Mutations in a minibinder against a Lachnospiraceae amidase domain

The starting design was an 87-residue minibinder modelled with its first strand paired along a strand of the target, an N-acetylmuramoyl-L-alanine amidase domain-containing protein from Lachnospiraceae. Nothing was measured: all structures were predicted, and each effect on binding reflects how a computational model judged the interface.

Target sequence: MKLIQKYLTKSGCYRAGRKIAVKGLMIHSVGCPQPRASAFISNWDKADAGACVHAIVEPGGDVYQLLPWDCRGWHCGGDANETHIGVEMTEPATIRYTGGAD

Starting binder sequence: MSEEFEFSKKHFLMIDFENLEESKKQLQENPGIRASIEREGNILKVILEFKFKKEDSESYEISTLTIKFKLSEEGKSPKIVDVEFSG

Predicted starting complex, target first:
Amino acid sequence: MKLIQKYLTKSGCYRAGRKIAVKGLMIHSVGCPQPRASAFISNWDKADAGACVHAIVEPGGDVYQLLPWDCRGWHCGGDANETHIGVEMTEPATIRYTGGAD
Amino acid sequence: MSEEFEFSKKHFLMIDFENLEESKKQLQENPGIRASIEREGNILKVILEFKFKKEDSESYEISTLTIKFKLSEEGKSPKIVDVEFSG
């Protein structure tokens, strides 16, 4: 697993360049069965993109850093953009979970 | 008969470095993701374990992601000076 720096230089969050004092981390799934981070990065690296995250992770694969860690992101709809790093995780094309059910 | 858990957007995690005990409680309440938080001095580890099926695999895989934060000791508000990912 490698950390690949590929900043969202076209995005409003990157261009605004606001710094934050990082106090924590939020982790989200991208919420759809698309395992490739590149699919999301291309949609986020735009001036009119509605989301900016600090990293996206392909579980079992690579990690892409998309913003400097102290850059203010746009990864949630609340105050955590001011205090937390946002990390998204991709999902496999097919997801099944087993646990806790038996 | 039991139903399988569904891994969805509802399983986001919020970890607050100044409130690790509360963050750990939240992790214990999210059975779709196995997670732990360990701190040793200025190193904070977040360990995530995912169970999933890759597109070209006939079996389930377990993927472990470790996120290591190196924290500064400046004042009462630690600052992240390095982040390392591994699995």
């Amino acid at each position: 697993m490698k950390l690949i720096q590929k900043y969202l230089t076209k995005s409003g969050c990157y261009r605004a360049g606001r710094k934050i004092a990082v106090k924590g981390l939020m982790i989200h799934s991208v919420g759809c069965p698309q395992p490739r981070a590149s699919a999301f990065i291309s949609n986020w690296d735009k001036a009119d993109a509605g989301a900016c995250v600090h990293a996206i992770v392909e579980p079992g694969g690579d990690v892409y850093q998309l913003l400097p860690w102290d850059c203010r992101g746009w990864h949630c709809g609340g105050d955590a953009n001011e205090t937390h790093i946002g990390v998204e995780m991709t999902e496999p094309a097919t997801i099944r979970y087993t646990g806790g059910a038996d | 008969m039991s139903e399988e858990f569904e891994f969805s957007k509802k399983h986001f995690l919020m970890i607050d470095f100044e409130n690790l005990e509360e963050s750990k409680k939240q992790l214990q309440e999210n059975p779709g993701i196995r997670a732990s938080i360990e701190r040793e001095g200025n190193i904070l580890k977040v360990i995530l374990e995912f169970k999933f099926k890759k597109e070209d695999s006939e079996s389930y895989e377990i993927s472990t992601l470790t996120i290591k934060f190196k924290l500064s000791e400046e004042g009462k508000s630690p600052k992240i000076v390095d982040v390392e990912f591994s699995g």

Binder Leu13, Ile15 and Phe17 formed backbone hydrogen bonds with target Ile27, Leu25 and Lys23, respectively. Between them, Phe12 and Met14 lay against target Met26. Other binder strands covered a hydrophobic surface including target Val57, Val63, Trp69, Ile85 and Met89. Each variant was compared with the parent sequence, the best design up to that point. All mutations were in the binder.

(1) E4R/I15M came out behind in the prediction. Binder Glu4 had only grazed target Arg96, whereas Ile15 had both bonded to and packed against target Leu25. Methionine favors strands less than β-branched isoleucine does, which may have mattered, but the variant could not be placed reliably enough to tell.

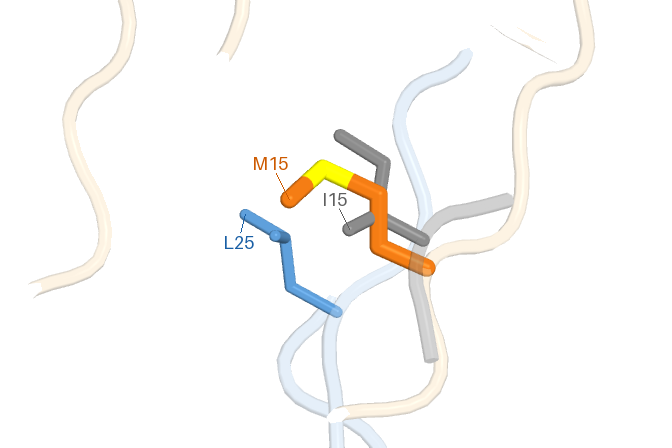
I15M beside target Leu25, with the old side chain gray, the new one orange and target residues blue. These views use one predicted model apiece and draw its polar contacts as dashes; the discussion ignores those that don't recur across predictions.

(2) With F17N/K51F, the modelled interface deteriorated sharply, and no dependable binding arrangement emerged. Binder Lys51 had made no lasting contact, while Phe17 had covered target Lys23 and Gly24. Exchanging that ring for a small polar amide was the likelier cause, although the mutations were not separated.

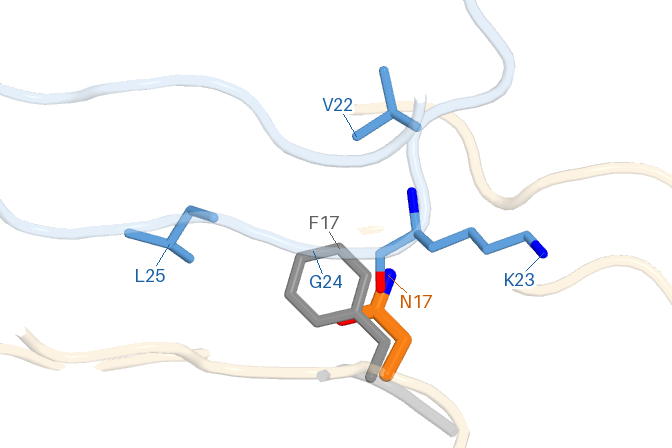
F17N with target Val22, Lys23, Gly24 and Leu25.

(3) F7A/P78F left predicted binding essentially unchanged. Binder Ala7 lost the ring's packing on target Ser29 and only brushed Gly31. The binder shifted, and Phe78 and His11 gained backbone hydrogen bonds to target Val22 and Ser29, respectively. Lost packing on target Leu25 and Ile27 may have offset these gains.

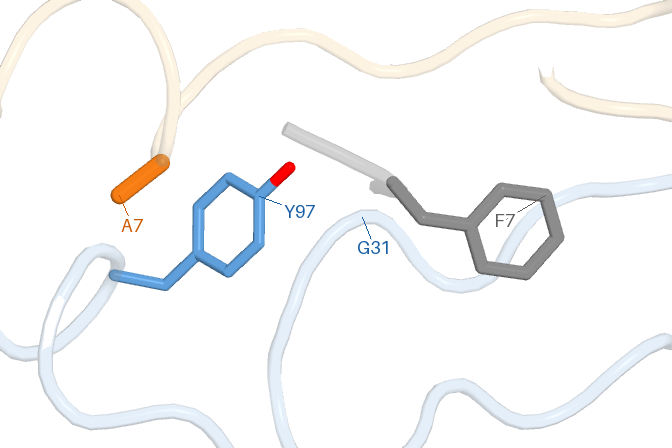
F7A near target Gly31 and Tyr97, with the old binder overlaid on the new pose.

(4) Predicted binding was greatly reduced by I15S/E18Q, and the binder's position became uncertain. Binder Glu18 had scarcely reached target Lys23. Serine at 15 removed a hydrophobic, strand-favoring side chain opposite target Leu25, plausibly unsettling the pairing. Both variants that replaced Ile15 thus lacked a reliable pose, though each carried a second mutation.

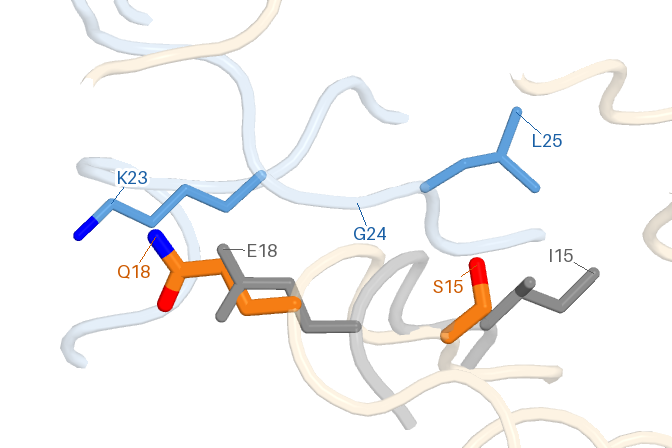
I15S and E18Q with target Lys23, Gly24 and Leu25.

(5) L13I/P78G came out ahead in the prediction and became the parent sequence. Binder Ile13 kept the backbone bond to target Ile27 but not leucine's packing. Gly78, which has the backbone NH that proline lacks, bonded to target Val22. In the shifted pose, binder His11 paired with target Ser29, and Phe17 and Val46 gained packing on target Val22 and Leu25, respectively. Variant 3 had made the same new bonds without benefit, so they were probably not the whole explanation.

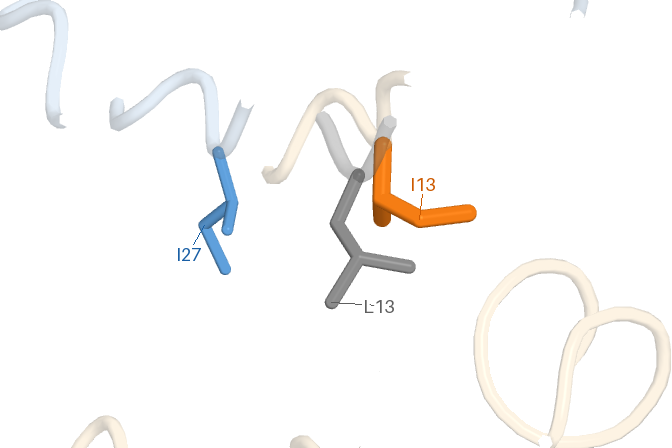
L13I beside target Ile27.

(6) I13A/F17M/F50I was predicted to be harmless. Binder Ala13 and Met17 retained their backbone bonds, and Met17 still covered target Lys23 and Gly24, though not Val22. Ile50 held target Val57 but gave up Pro59 and Met89. These smaller nonpolar residues apparently sufficed, but with no gain the parent was kept.

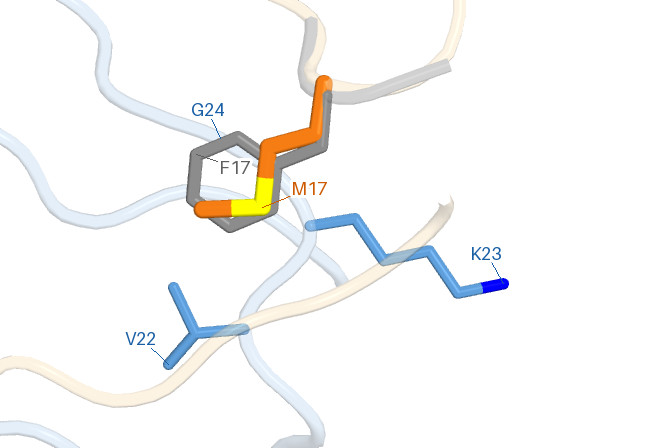
F17M with target Val22, Lys23 and Gly24.

(7) The modelled interface deteriorated with I13F/F17Y/L65M. Binder Phe13 added packing on target Ile27, Tyr17 lost target Gly24, and Met65 stayed on target Val63. The binder moved, breaking hydrogen bonds from His11 to target Ser29 and from Asp16 to target His84. Bulkier side chains along the paired strand may have displaced it.

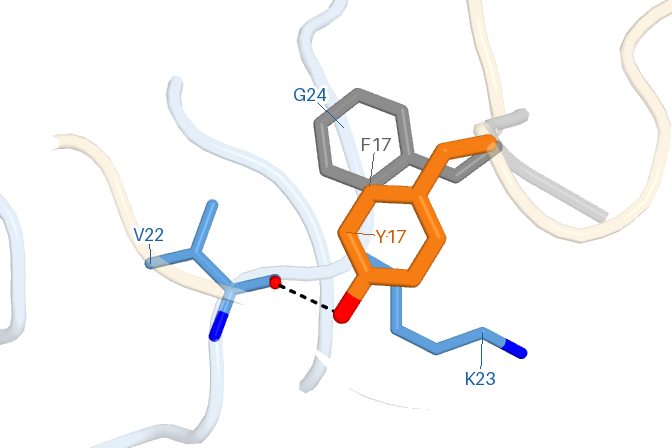
F17Y with target Val22, Lys23 and Gly24.

(8) E6K/K10N came out level in the prediction. Binder position 6 stayed clear of the target with either charge, and Asn10 merely skimmed target His28 and Ser29. The bond between binder His11 and target Ser29 disappeared here too, suggesting that its loss alone did not account for variant 7.

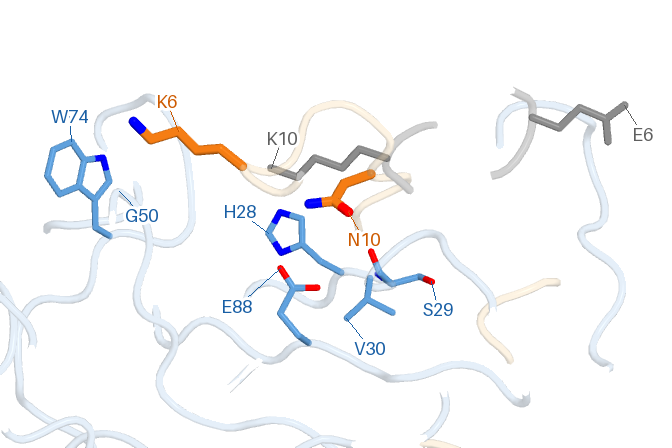
E6K and K10N with target residues including His28 and Ser29, the old binder overlaid on the new pose.

(9) Predicted binding was unchanged by I33T/K51E/L65K. Binder Thr33 lost faint contacts with target Ile27 and Met89, while Glu51 came just within reach of target Arg96 and Thr98. Lys65 packed on target Val57 and Val63 and hydrogen-bonded to the backbone of Glu58 and Gly61. Lysine's long aliphatic stem could apparently stand in for leucine, but the parent was retained.

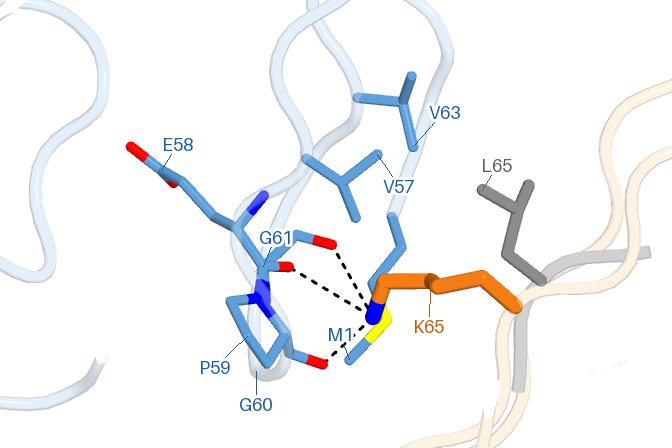
L65K with target residues including Val57, Glu58, Gly61 and Val63.

(10) F50N/F52L/L65K was predicted to be harmful. Binder Asn50 kept only target Pro59, losing Val57 and Met89, and Leu52 largely withdrew from target Pro59 and Gly60. Lys65 packed on target Met1 and Val57 and again bonded to Gly61. Since variant 9 had tolerated that lysine, the loss of the aromatic rings over this nonpolar patch seemed the more probable cause.

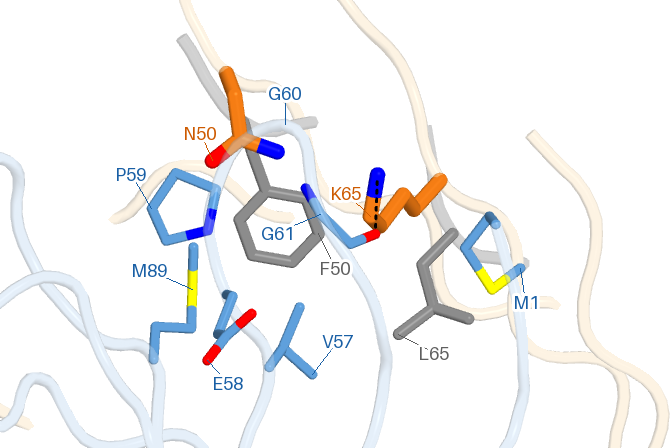
L65K and F50N with target residues including Met1, Val57, Pro59, Gly61 and Met89.

(11) F17T/F50V came out behind in the prediction. Binder Thr17 added a hydrogen bond to the backbone of target Lys23 but no longer covered Val22 or Gly24, and Val50 made no lasting contact. Binder Leu48 and Phe69 picked up some of the vacated surface. Compared with the tolerated Met17 and Ile50, these side chains were probably too short.

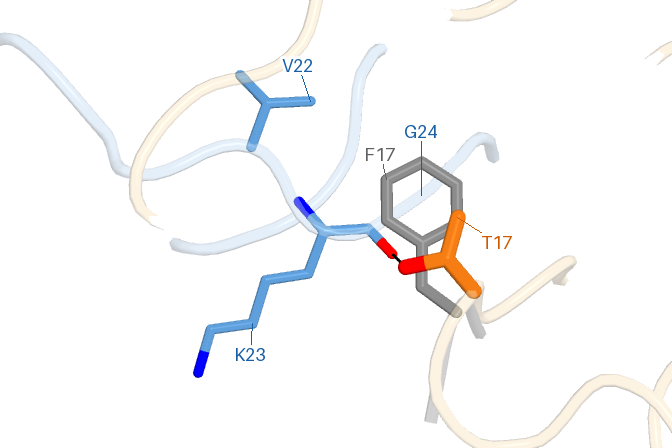
F17T with target Val22, Lys23 and Gly24.

(12) Predicted binding was reduced with F12N/V46K. Binder Asn12 hydrogen-bonded to target His28, replacing phenylalanine's packing on both Met26 and His28. Lys46 hardly met target Leu25, against which valine had packed. Both mutations put polar groups at hydrophobic contacts, and the new bond apparently did not compensate.

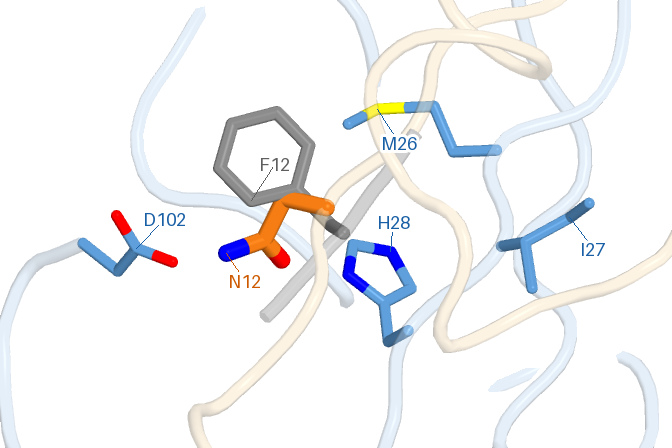
F12N with target Met26, Ile27, His28 and Asp102.

(13) The modelled interface improved with H11F/K51V/I80L, which became the parent sequence. Binder Phe11 preserved the backbone pairing with target Ser29, formed a further hydrogen bond to it and packed against Ser29 and Met89. Binder Ile33 also settled onto target Met89. Val51 remained out of contact, and Leu80 kept isoleucine's partners, target Trp69 and Ile85. Better nonpolar coverage of Met89 was the most plausible explanation, although H11F was not tested alone.

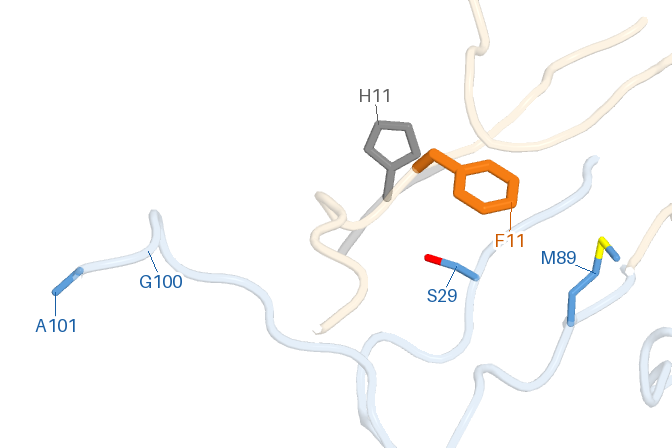
H11F with target Ser29, Met89, Gly100 and Ala101.

(14) K9F/F11I/F69L was predicted to be harmful. Binder Phe9, like lysine before it, was peripheral. Ile11 kept its hydrogen bonds and its contact with target Met89 but stopped packing on Ser29, and Leu69 lost target Leu25. Binder Leu65 also left target Val63. Smaller side chains at 11 and 69 may have left the interface underfilled.

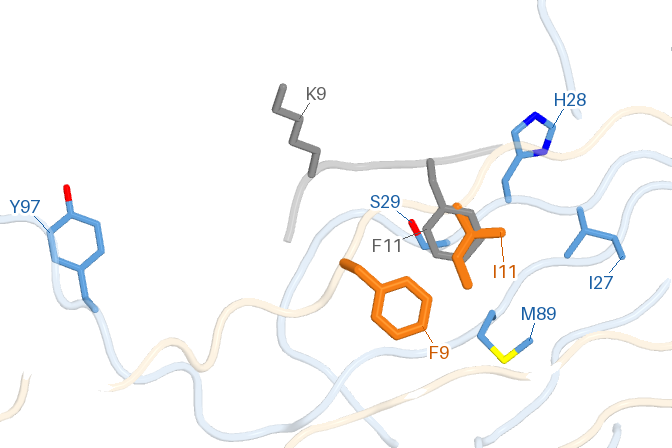
F11I and K9F with target Ile27, His28, Ser29, Met89 and Tyr97.

(15) Predicted binding was improved by F7L/S63P, and both mutations were carried forward. Binder Phe7 had made no stable contact in the parent, whereas Leu7 packed on target Ile95 and Tyr97 and formed backbone bonds with Arg96 and Thr98. Binder Phe5 gained target Pro92, and Pro63 turned glancing contacts with target Met1 and Gly60 into packing. These additions apparently outweighed the packing lost between binder Phe11 and target Ser29, and between binder Ile15 and target Leu25.

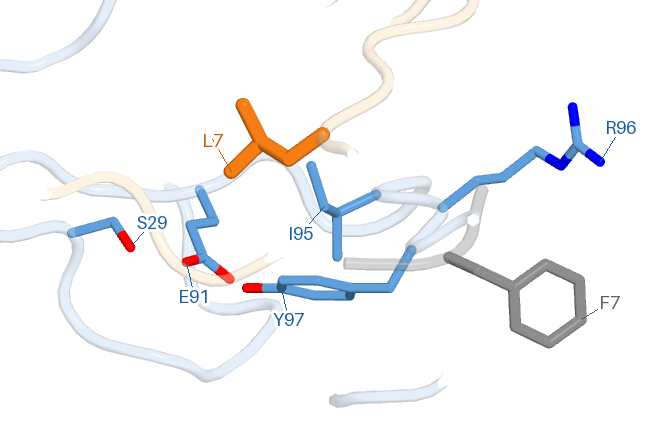
F7L with target residues including Ile95, Arg96 and Tyr97, the old binder overlaid on the new pose.

(16) E4K/F12I left predicted binding about the same and was not adopted. Binder position 4 had no persistent contact with either charge. Ile12 kept packing on target His28 while losing Met26, suggesting that a nonpolar side chain could serve here without being aromatic.

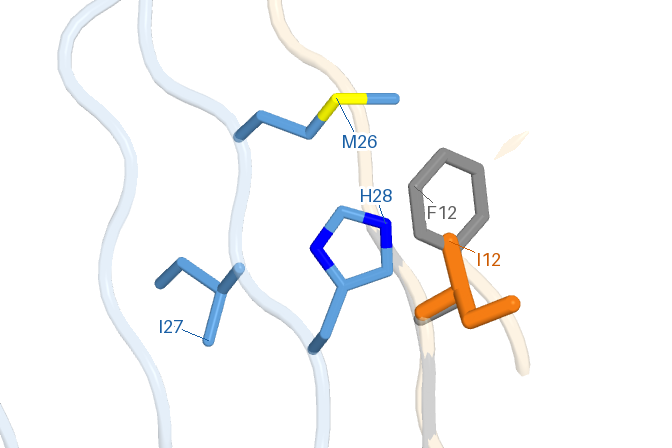
F12I with target Met26, Ile27 and His28.

(17) With S8N/V51P/V83I, the modelled interface deteriorated. Binder Asn8 lost serine's light contacts with target Thr98, Gly99 and Gly100, and Pro51 stayed away from the target. Ile83 extended its packing from target Leu3 to Val63 and Trp69, but binder Phe5, Lys10 and Ile13 lost target Pro92, Gly31 and Ile27, respectively. The binder's N-terminal region may have loosened, though the mixed contact changes gave no clear cause.

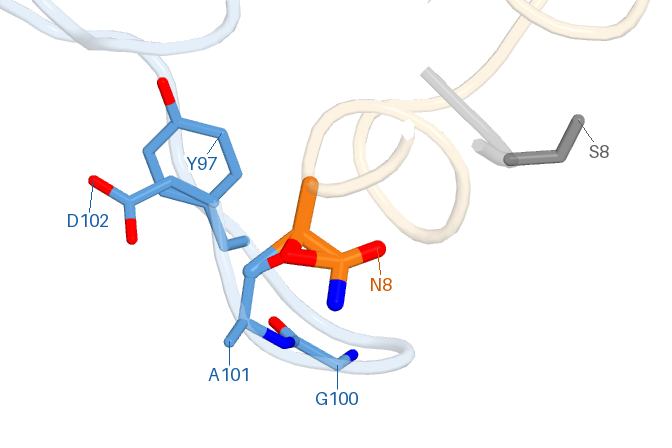
S8N near target Tyr97, Gly100, Ala101 and Asp102, with the old binder overlaid on the new pose.

The best design overall was variant 15, which carried F7L/H11F/L13I/K51V/S63P/P78G/I80L. It came out far ahead of the starting design in the prediction, and its interface was modelled with confidence.

Final binder sequence: MSEEFELSKKFFIMIDFENLEESKKQLQENPGIRASIEREGNILKVILEFVFKKEDSESYEIPTLTIKFKLSEEGKSGKLVDVEFSG

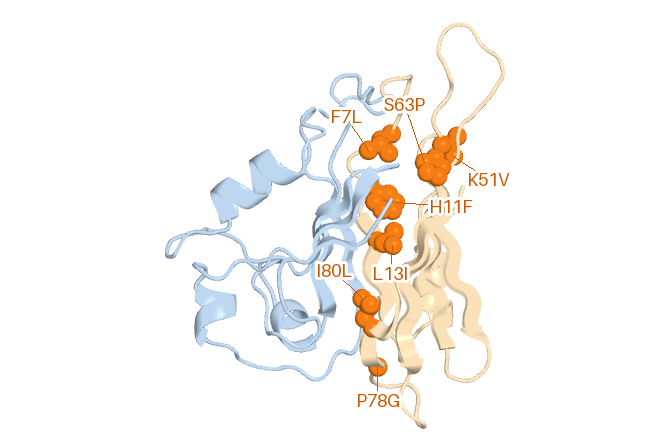
The final complex, with the target pale blue, the binder pale orange and side chains that differ from the start as orange spheres.

For this target, the predictions favored backbone pairing surrounded by hydrophobic packing. Binder positions 11, 13, 15 and 17 paired with target Ser29, Ile27, Leu25 and Lys23, while Phe5 and Leu7 extended the interface onto the target loop from Pro92 to Thr98. The favored binder side chains were phenylalanine at 11, isoleucine at 15, isoleucine or alanine at 13, and sizeable nonpolar residues at 12, 17 and 50. Binder Phe52 and Pro63 covered target Pro59 and Gly60, Val46 and Phe69 covered Leu25, and Leu80, Val83 and Phe85 covered the surface formed by Leu3, Val63, Trp69 and Ile85. Binder position 65 accepted leucine or lysine, and Gly78 bonded to target Val22.

With the caveat that mutations were always tested in combination, the predictions argued against short polar residues at binder positions 12, 15, 17 and 50, valine at 50, lysine at 46, added bulk at 13 and 17 together, and smaller side chains at 52 and 69. They gave no sign that charge changes on peripheral loops, or side-chain hydrogen bonds gained at the expense of packing, would help.